The target is a NadR/Ttd14 AAA domain-containing protein from the DPANN group.

Target sequence: MYKIGLISTHGTGKTTLAYTIAGEFKKQGIKVKPIAEMATIAIERGFPINKGTTLEAQGWIFHTQSSLELEAEMYNYEVCICDRTVFDNFVYMINSLGEQKEYLEMVLGHMKLHPYNKLYLIPITNDEKELQEDGVRDTDLNFQRQIDIKLRNLLQDLKIEYIELPKPKSKDTLRQEWTKLIIENTLKDLGRKTLFDFDNKQDL

Starting nanobody, numbered sequentially like the target: QVQLQESGGGLVQAGGSLRLSCAASGNSLSGMSTGWYRQAPGKEREFVAGIYSGITSLADSVKGRFTISRDNAKNTVYLQMNSLKPEDTAVYYCAARDYATGKSYWGQGTQVTVSS

All structures and binding outcomes here are computed predictions, and none has been checked by experiment.

What happens if the binder's serine 53 and serine 57, both in CDR2, change to tyrosine?

Result: Predicted binding is weaker, so the starting design remains the reference. Neither design settles reliably on the target, leaving no contacts to explain the difference.

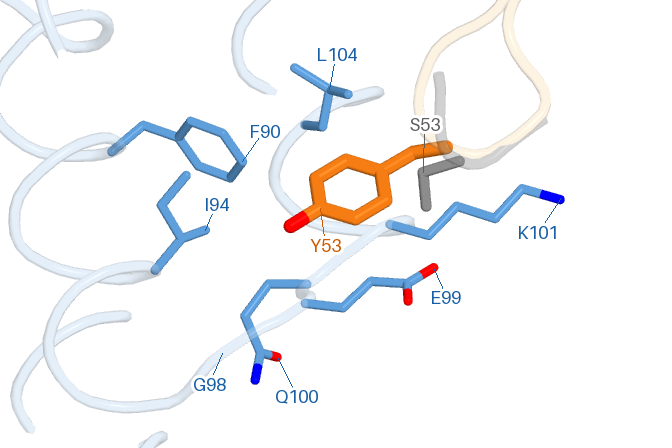
Serine 53 to tyrosine near target Phe90 and Ile94, with the old binder overlaid on the new pose (old side chain gray, new orange, target residues blue). The close-ups each come from a single predicted structure, whose polar contacts are dashed; a bond that most other predictions lack is treated as absent in the text.

How does the binder fare with serine 33 to lysine in CDR1 and tyrosine 99 to tryptophan in CDR3?

Result: The pair is predicted to impair binding and is dropped. It adds a positive charge and a larger ring, but the binder's placement stays too uncertain to blame either.

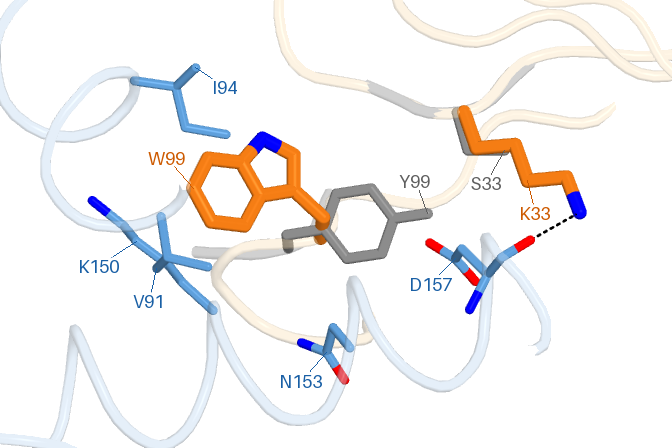
Tyrosine 99 to tryptophan and serine 33 to lysine near target Ile94, Lys150 and Asp157, with the old binder overlaid on the new pose.

What about serine 33 to phenylalanine in CDR1 with tyrosine 52 to arginine in CDR2?

Result: This candidate has weaker predicted binding, and the reference stands. Once more, there is no dependable arrangement from which to read a cause.

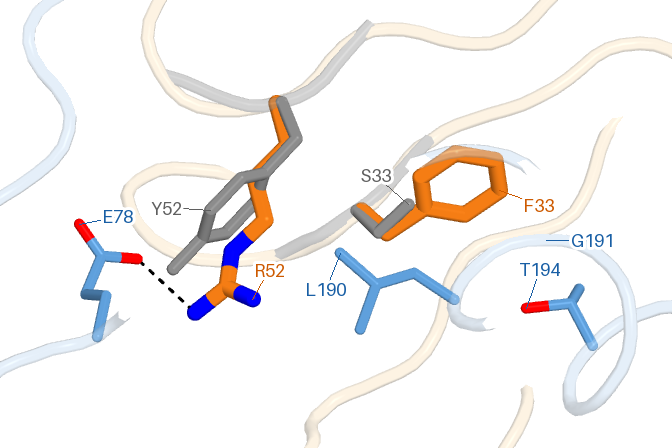
Tyrosine 52 to arginine and serine 33 to phenylalanine near target Glu78, Leu190 and Thr194, with the old binder overlaid on the new pose.

What follows from serine 33 to alanine in CDR1 and glycine 54 to glutamine in CDR2?

Result: Predicted binding is about the same, and neither mutation is kept. Removing a hydroxyl and replacing a flexible glycine still leave the interface undefined.

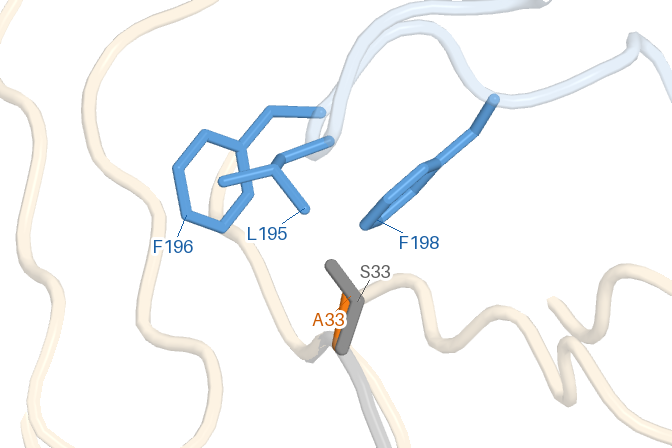
Serine 33 to alanine, with target Leu195, Phe196 and Phe198.

What if CDR3 takes two charges, through alanine 100 to lysine and glycine 102 to aspartate?

Result: Predicted binding is stronger, and this candidate becomes the reference. The binder now has a credible position on the target. Its Asp102 forms a salt bridge with target Lys193, while its Lys100 only grazes target Lys27. The pairing of opposite charges is the likelier source of the gain, although the mutations are not tested separately.

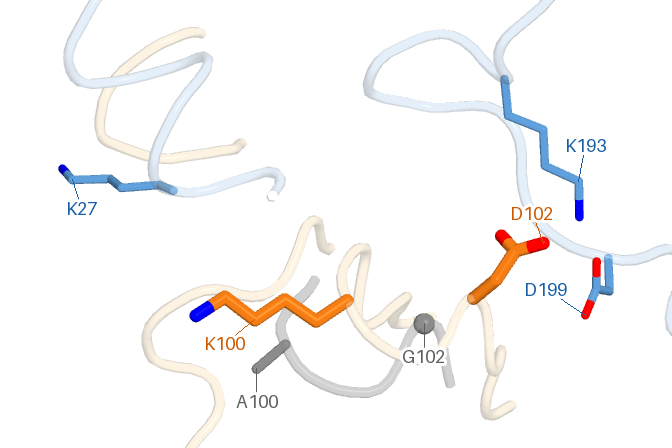
Glycine 102 to aspartate and alanine 100 to lysine, with target Lys27, Lys193 and Asp199.

How does this reference respond to tyrosine 52 to phenylalanine in CDR2 and aspartate 102 to alanine in CDR3?

Result: The mutations are predicted to impair binding and are set aside. In the reference, binder Tyr52 rests against target Leu195 and Phe196, and binder Asp102 pairs with target Lys193. The candidate has no reliable placement. Phenylalanine preserves the ring whereas alanine removes the charge, so the lost salt bridge is the more plausible cause.

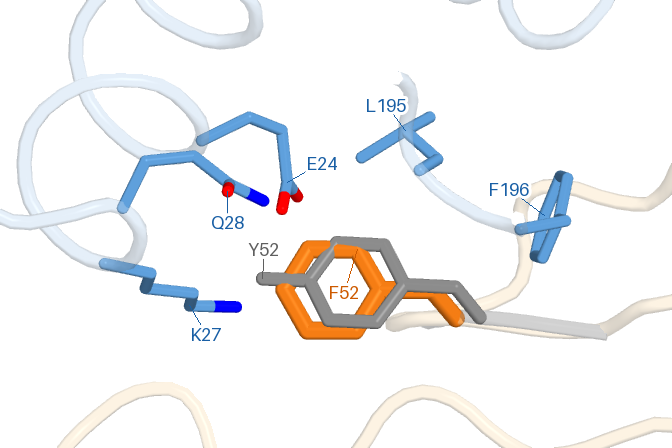
Tyrosine 52 to phenylalanine, with target Glu24, Gln28, Leu195 and Phe196.

What do isoleucine 51 to proline and serine 53 to tyrosine do in CDR2?

Result: Predicted binding is far weaker, so the reference is unchanged. Binder Ile51 only brushes target Phe196, but binder Ser53 hydrogen bonds to target Glu24. After the mutations, the interface cannot be placed with confidence. Proline may distort the backbone entering the loop, and tyrosine may be too long to reproduce serine's bond.

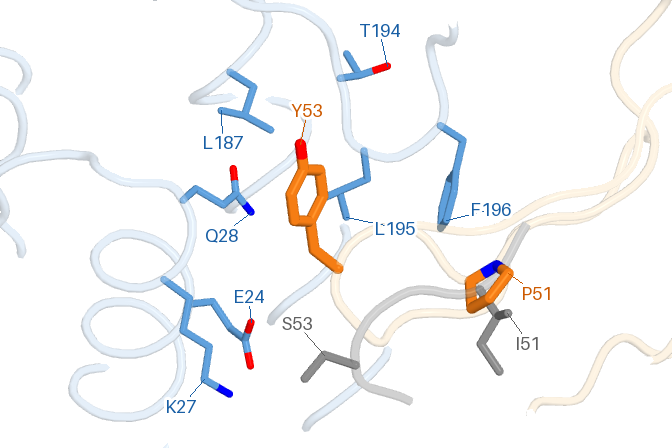
Serine 53 to tyrosine and isoleucine 51 to proline, overlaid on the earlier pose near target Glu24, Lys27 and Phe196.

Where do glycine 54 to leucine in CDR2 and serine 104 to threonine in CDR3 lead?

Result: They weaken predicted binding and are not kept. In the reference, binder Gly54 lies at the edge of target Gln176, while binder Ser104 sits against target Asp199 and hydrogen bonds to its backbone. The candidate loses its defined position, perhaps because one of these sites cannot accommodate a bulkier, branched side chain.

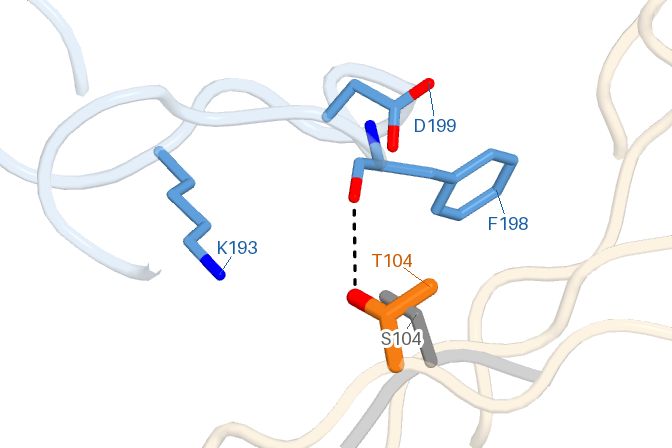
Serine 104 to threonine, with target Lys193, Phe198 and Asp199.

What is the effect of serine 57 to threonine in CDR2 with aspartate 102 to asparagine in CDR3?

Result: Predicted binding is weaker, and the reference holds. There, binder Ser57 hydrogen bonds to target Lys180 and lies against target Phe196, but the candidate's contacts are uncertain. Asparagine resembles aspartate in shape yet lacks the charge that complements target Lys193. This echoes the candidate with alanine 102, though threonine's added methyl group could also contribute.

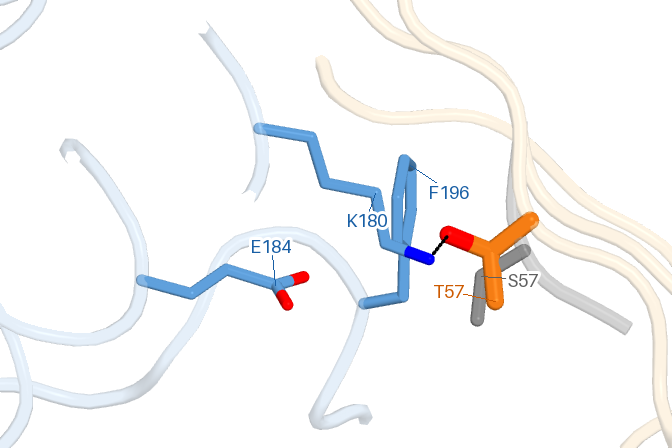
Serine 57 to threonine, with target Lys180, Glu184 and Phe196.

How does CDR1 take serine 33 to alanine together with threonine 34 to leucine?

Result: The pair is predicted to improve binding, and both mutations enter the reference. Binder Ser33 gives up a hydrogen bond to the backbone of target Leu195 and its packing against Phe198; alanine only skims those residues and Phe196. Binder position 34 stays in light contact with the two target phenylalanines. Elsewhere, binder Tyr52 gains a hydrogen bond to target Gln28. The local contacts do not explain the gain, which may reflect a small shift in how the loops sit.

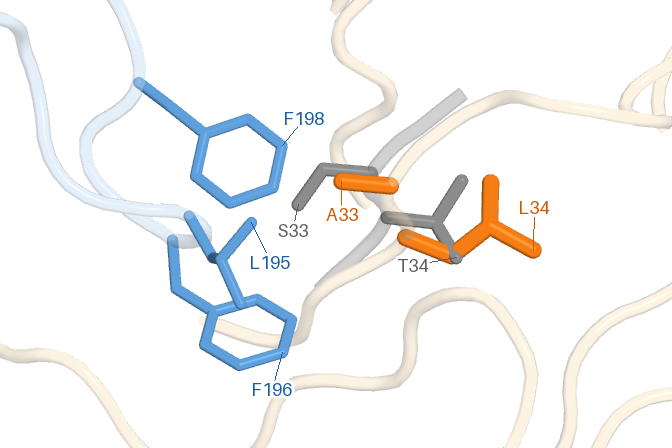
Serine 33 to alanine and threonine 34 to leucine, with target Leu195, Phe196 and Phe198.

What comes of isoleucine 55 to valine and threonine 56 to valine in CDR2?

Result: Predicted binding is much weaker, and both are discarded. Binder Ile55 leans on target Lys180, which binder Thr56 only just reaches. With two valines, no dependable interface remains. Lysine has a long hydrocarbon stem that can support nonpolar packing, so shortening residue 55 may cost that contact. Losing the hydroxyl at 56 could matter too.

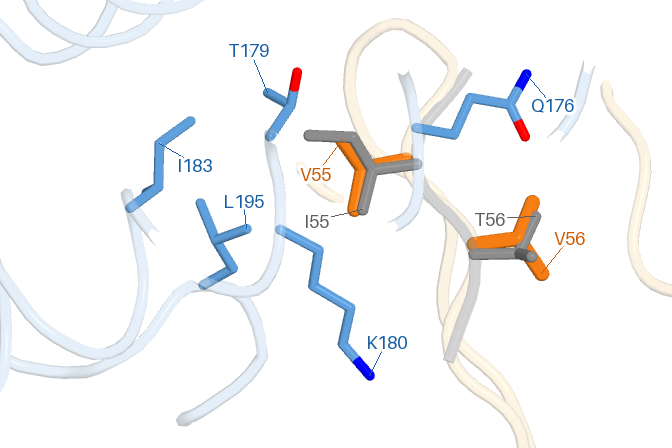
Isoleucine 55 to valine and threonine 56 to valine, with target Gln176, Thr179 and Lys180.

What if CDR2 instead receives isoleucine 51 to arginine and tyrosine 52 to tryptophan?

Result: This is predicted to impair binding, so the reference stays. Binder position 51 remains marginal to target Phe196. At 52, tryptophan keeps the hydrogen bond to target Glu24 and the packing against Leu195 and Phe196, but trades the bond to Gln28 for packing against Lys27 and Gln28. These contacts offer no clear explanation; arginine may fit poorly at a position that usually faces into the nanobody.

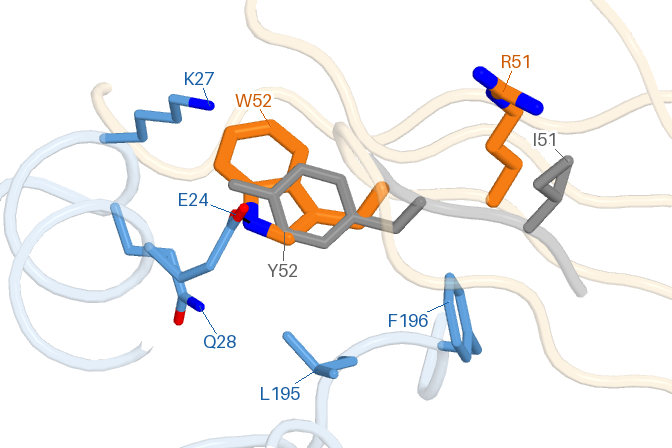
Tyrosine 52 to tryptophan and isoleucine 51 to arginine, with target Glu24, Lys27, Gln28 and Phe196.

How do lysine 103 to arginine and serine 104 to isoleucine play out in CDR3?

Result: Predicted binding weakens sharply, and neither is retained. Binder Lys103 hardly meets target Asp199, whereas binder Ser104 nestles against Phe198 and Asp199 and hydrogen bonds to the latter's backbone. The candidate cannot be positioned reliably. Since arginine conserves the charge, suspicion falls on position 104, where both threonine and isoleucine add branching close to the backbone.

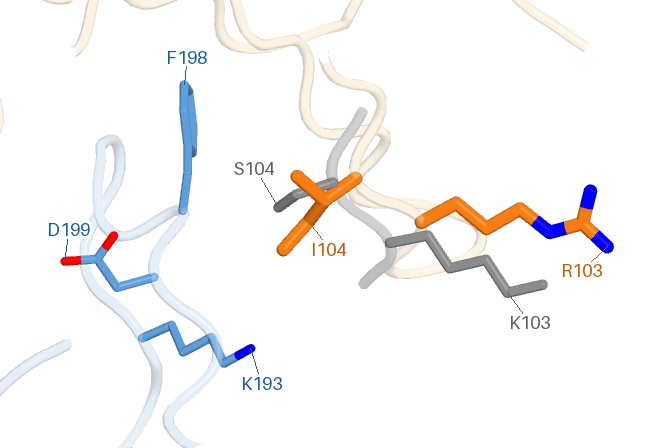
Serine 104 to isoleucine and lysine 103 to arginine, with target Lys193, Phe198 and Asp199.

What happens with arginine 97 to glutamate and aspartate 102 to tyrosine, both in CDR3?

Result: They are predicted to impair binding severely and are rejected. Binder Arg97 lies along target Lys193 and Phe198 and hydrogen bonds to the backbone of Thr194 and Asp197. Glutamate cannot donate those bonds, and tyrosine cannot replace binder Asp102's salt bridge. Removing both anchors at once probably explains why the binder no longer finds a settled position.

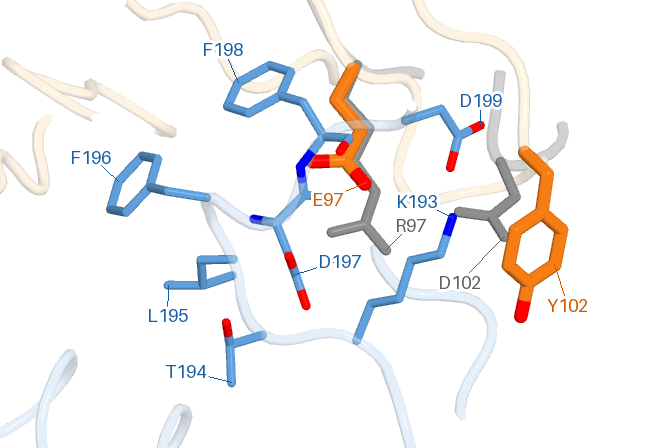
Aspartate 102 to tyrosine and arginine 97 to glutamate, overlaid on the earlier pose along target Lys193 through Asp199.

What about serine 57 to glutamate in CDR2 with arginine 97 to leucine in CDR3?

Result: Predicted binding is weaker, leaving the reference in place. Binder Glu57 turns the hydrogen bond with target Lys180 into a salt bridge and still meets Phe196. Binder Leu97 keeps the packing against target Lys193 and Phe198 but loses the backbone bonds, and binder Asp102's salt bridge disappears too. Binder Tyr52 gains a bond to the backbone of target Glu24, and both it and binder Lys100 now press against target Gln28. The losses around CDR3 seem to outweigh these additions.

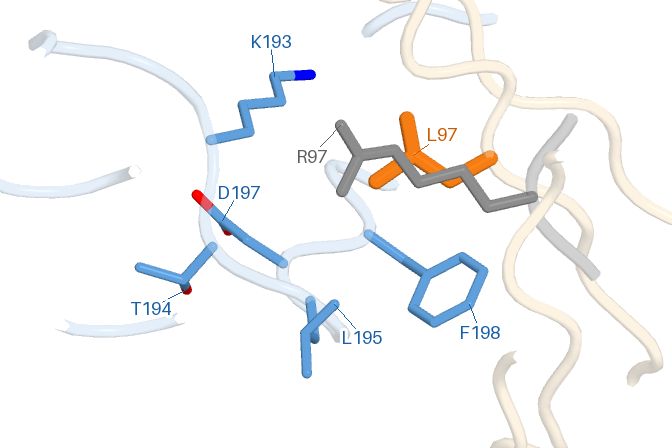
Arginine 97 to leucine, with target Lys193, Thr194, Asp197 and Phe198.

How does the binder fare with methionine 32 to tryptophan in CDR1 and tyrosine 52 to phenylalanine in CDR2?

Result: Predicted binding is stronger, making this the new reference. Binder Phe52 gives up tyrosine's hydrogen bonds to target Glu24 and Gln28 and fits against Lys27, Gln28, Leu195 and Phe196. Binder Ile55 also gains contact with target Glu24. Position 32 has no consistent target contact before or after, so any contribution is probably indirect. Phenylalanine 52 is evidently tolerated here, which supports blaming its earlier setback on the accompanying loss of Asp102.

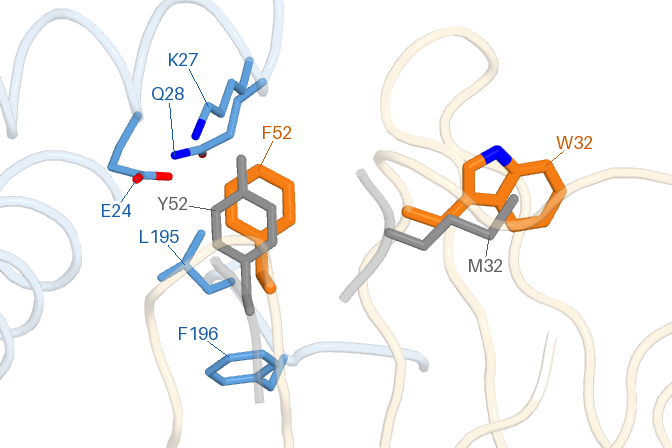
Tyrosine 52 to phenylalanine and methionine 32 to tryptophan, with target Lys27, Gln28, Leu195 and Phe196.

What follows from serine 53 to asparagine in CDR2 and tyrosine 99 to glutamine in CDR3?

Result: The candidate has far weaker predicted binding and is dropped. Binder Ser53 hydrogen bonds to target Glu24 and Lys27; asparagine keeps the first bond but merely rests against the lysine. At binder position 99, glutamine still meets target Gln28 but loses tyrosine's ring and its bond to the Leu195 backbone. Either mutation could be responsible.

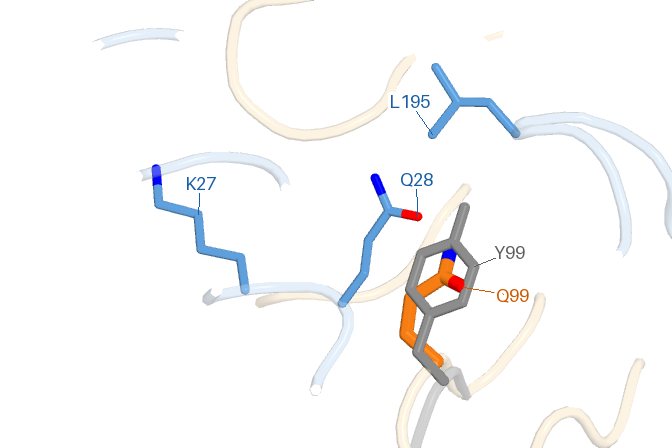
Tyrosine 99 to glutamine, with target Lys27, Gln28 and Leu195.

What is the effect of isoleucine 55 to leucine in CDR2 with tyrosine 99 to phenylalanine in CDR3?

Result: The pair is predicted to improve binding and is carried forward. Binder Leu55 stays against target Glu24 but exchanges Lys180, Leu195 and Phe196 for Gln176 and Thr179. Binder Thr56 gains a backbone hydrogen bond to target Lys180, while binder Arg97 loses its bond to the target's Asp197 backbone. Binder Phe99 still lies against target Gln28 without bonding to Leu195. That bond thus appears dispensable, suggesting that the previous candidate suffers more from the missing ring or from asparagine 53.

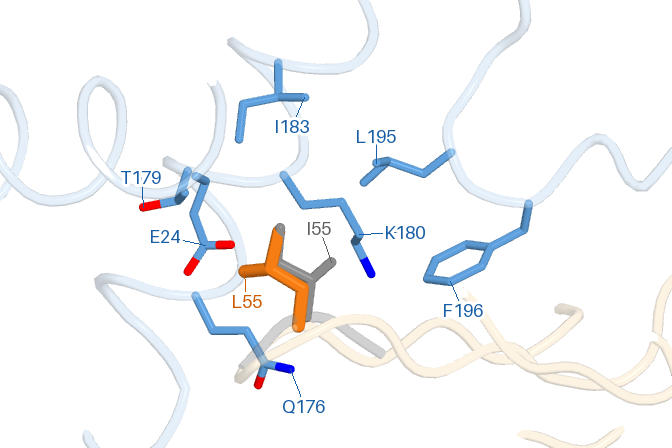
Isoleucine 55 to leucine, with target Glu24, Gln176, Thr179 and Lys180.

This candidate is the best overall, with far stronger predicted binding than the start, although confidence in its interface is only moderate. It carries Trp32, Ala33, Leu34, Phe52, Leu55, Phe99, Lys100 and Asp102.

Final sequence: QVQLQESGGGLVQAGGSLRLSCAASGNSLSGWALGWYRQAPGKEREFVAGIFSGLTSLADSVKGRFTISRDNAKNTVYLQMNSLKPEDTAVYYCAARDFKTDKSYWGQGTQVTVSS

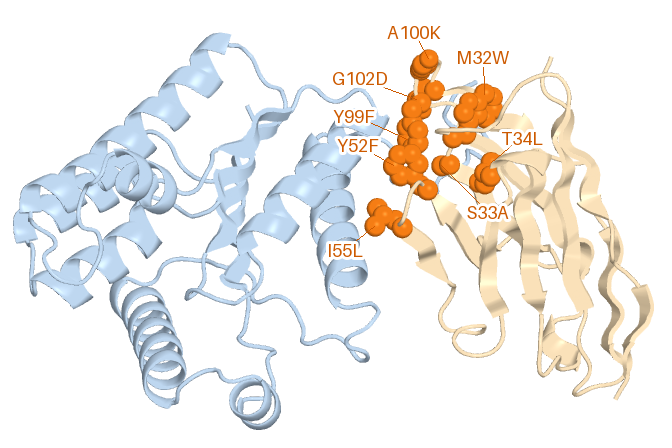
The final complex, with the target pale blue, the binder pale orange and side chains that differ from the start as orange spheres.

The predictions favor a binder that surrounds the target's Phe196 and Phe198 with nonpolar surface while hydrogen bonding to the backbone of their loop. Binder Tyr37, Phe47 and Trp106 supply framework rings, alongside small Ala33 and Ala95. In CDR3, they favor arginine at 97 and serine at 104 for backbone bonds, a negative charge at 102 facing target Lys193, and an aromatic ring at 99 against target Gln28.

In CDR2, the preferred pattern is phenylalanine at 52 between the target's helix and loop, serine at 53 bonding to target Glu24 and Lys27, leucine at 55 against the helices, threonine at 56 bonding to target Gln176, and serine at 57 beside target Phe196.

The predictions argue against removing the charge at 102, replacing Arg97 or Ile51, enlarging Ser53, Ser57 or Ser104, and placing valines at 55 and 56. Because every candidate changes two residues, each single-position preference remains an inference.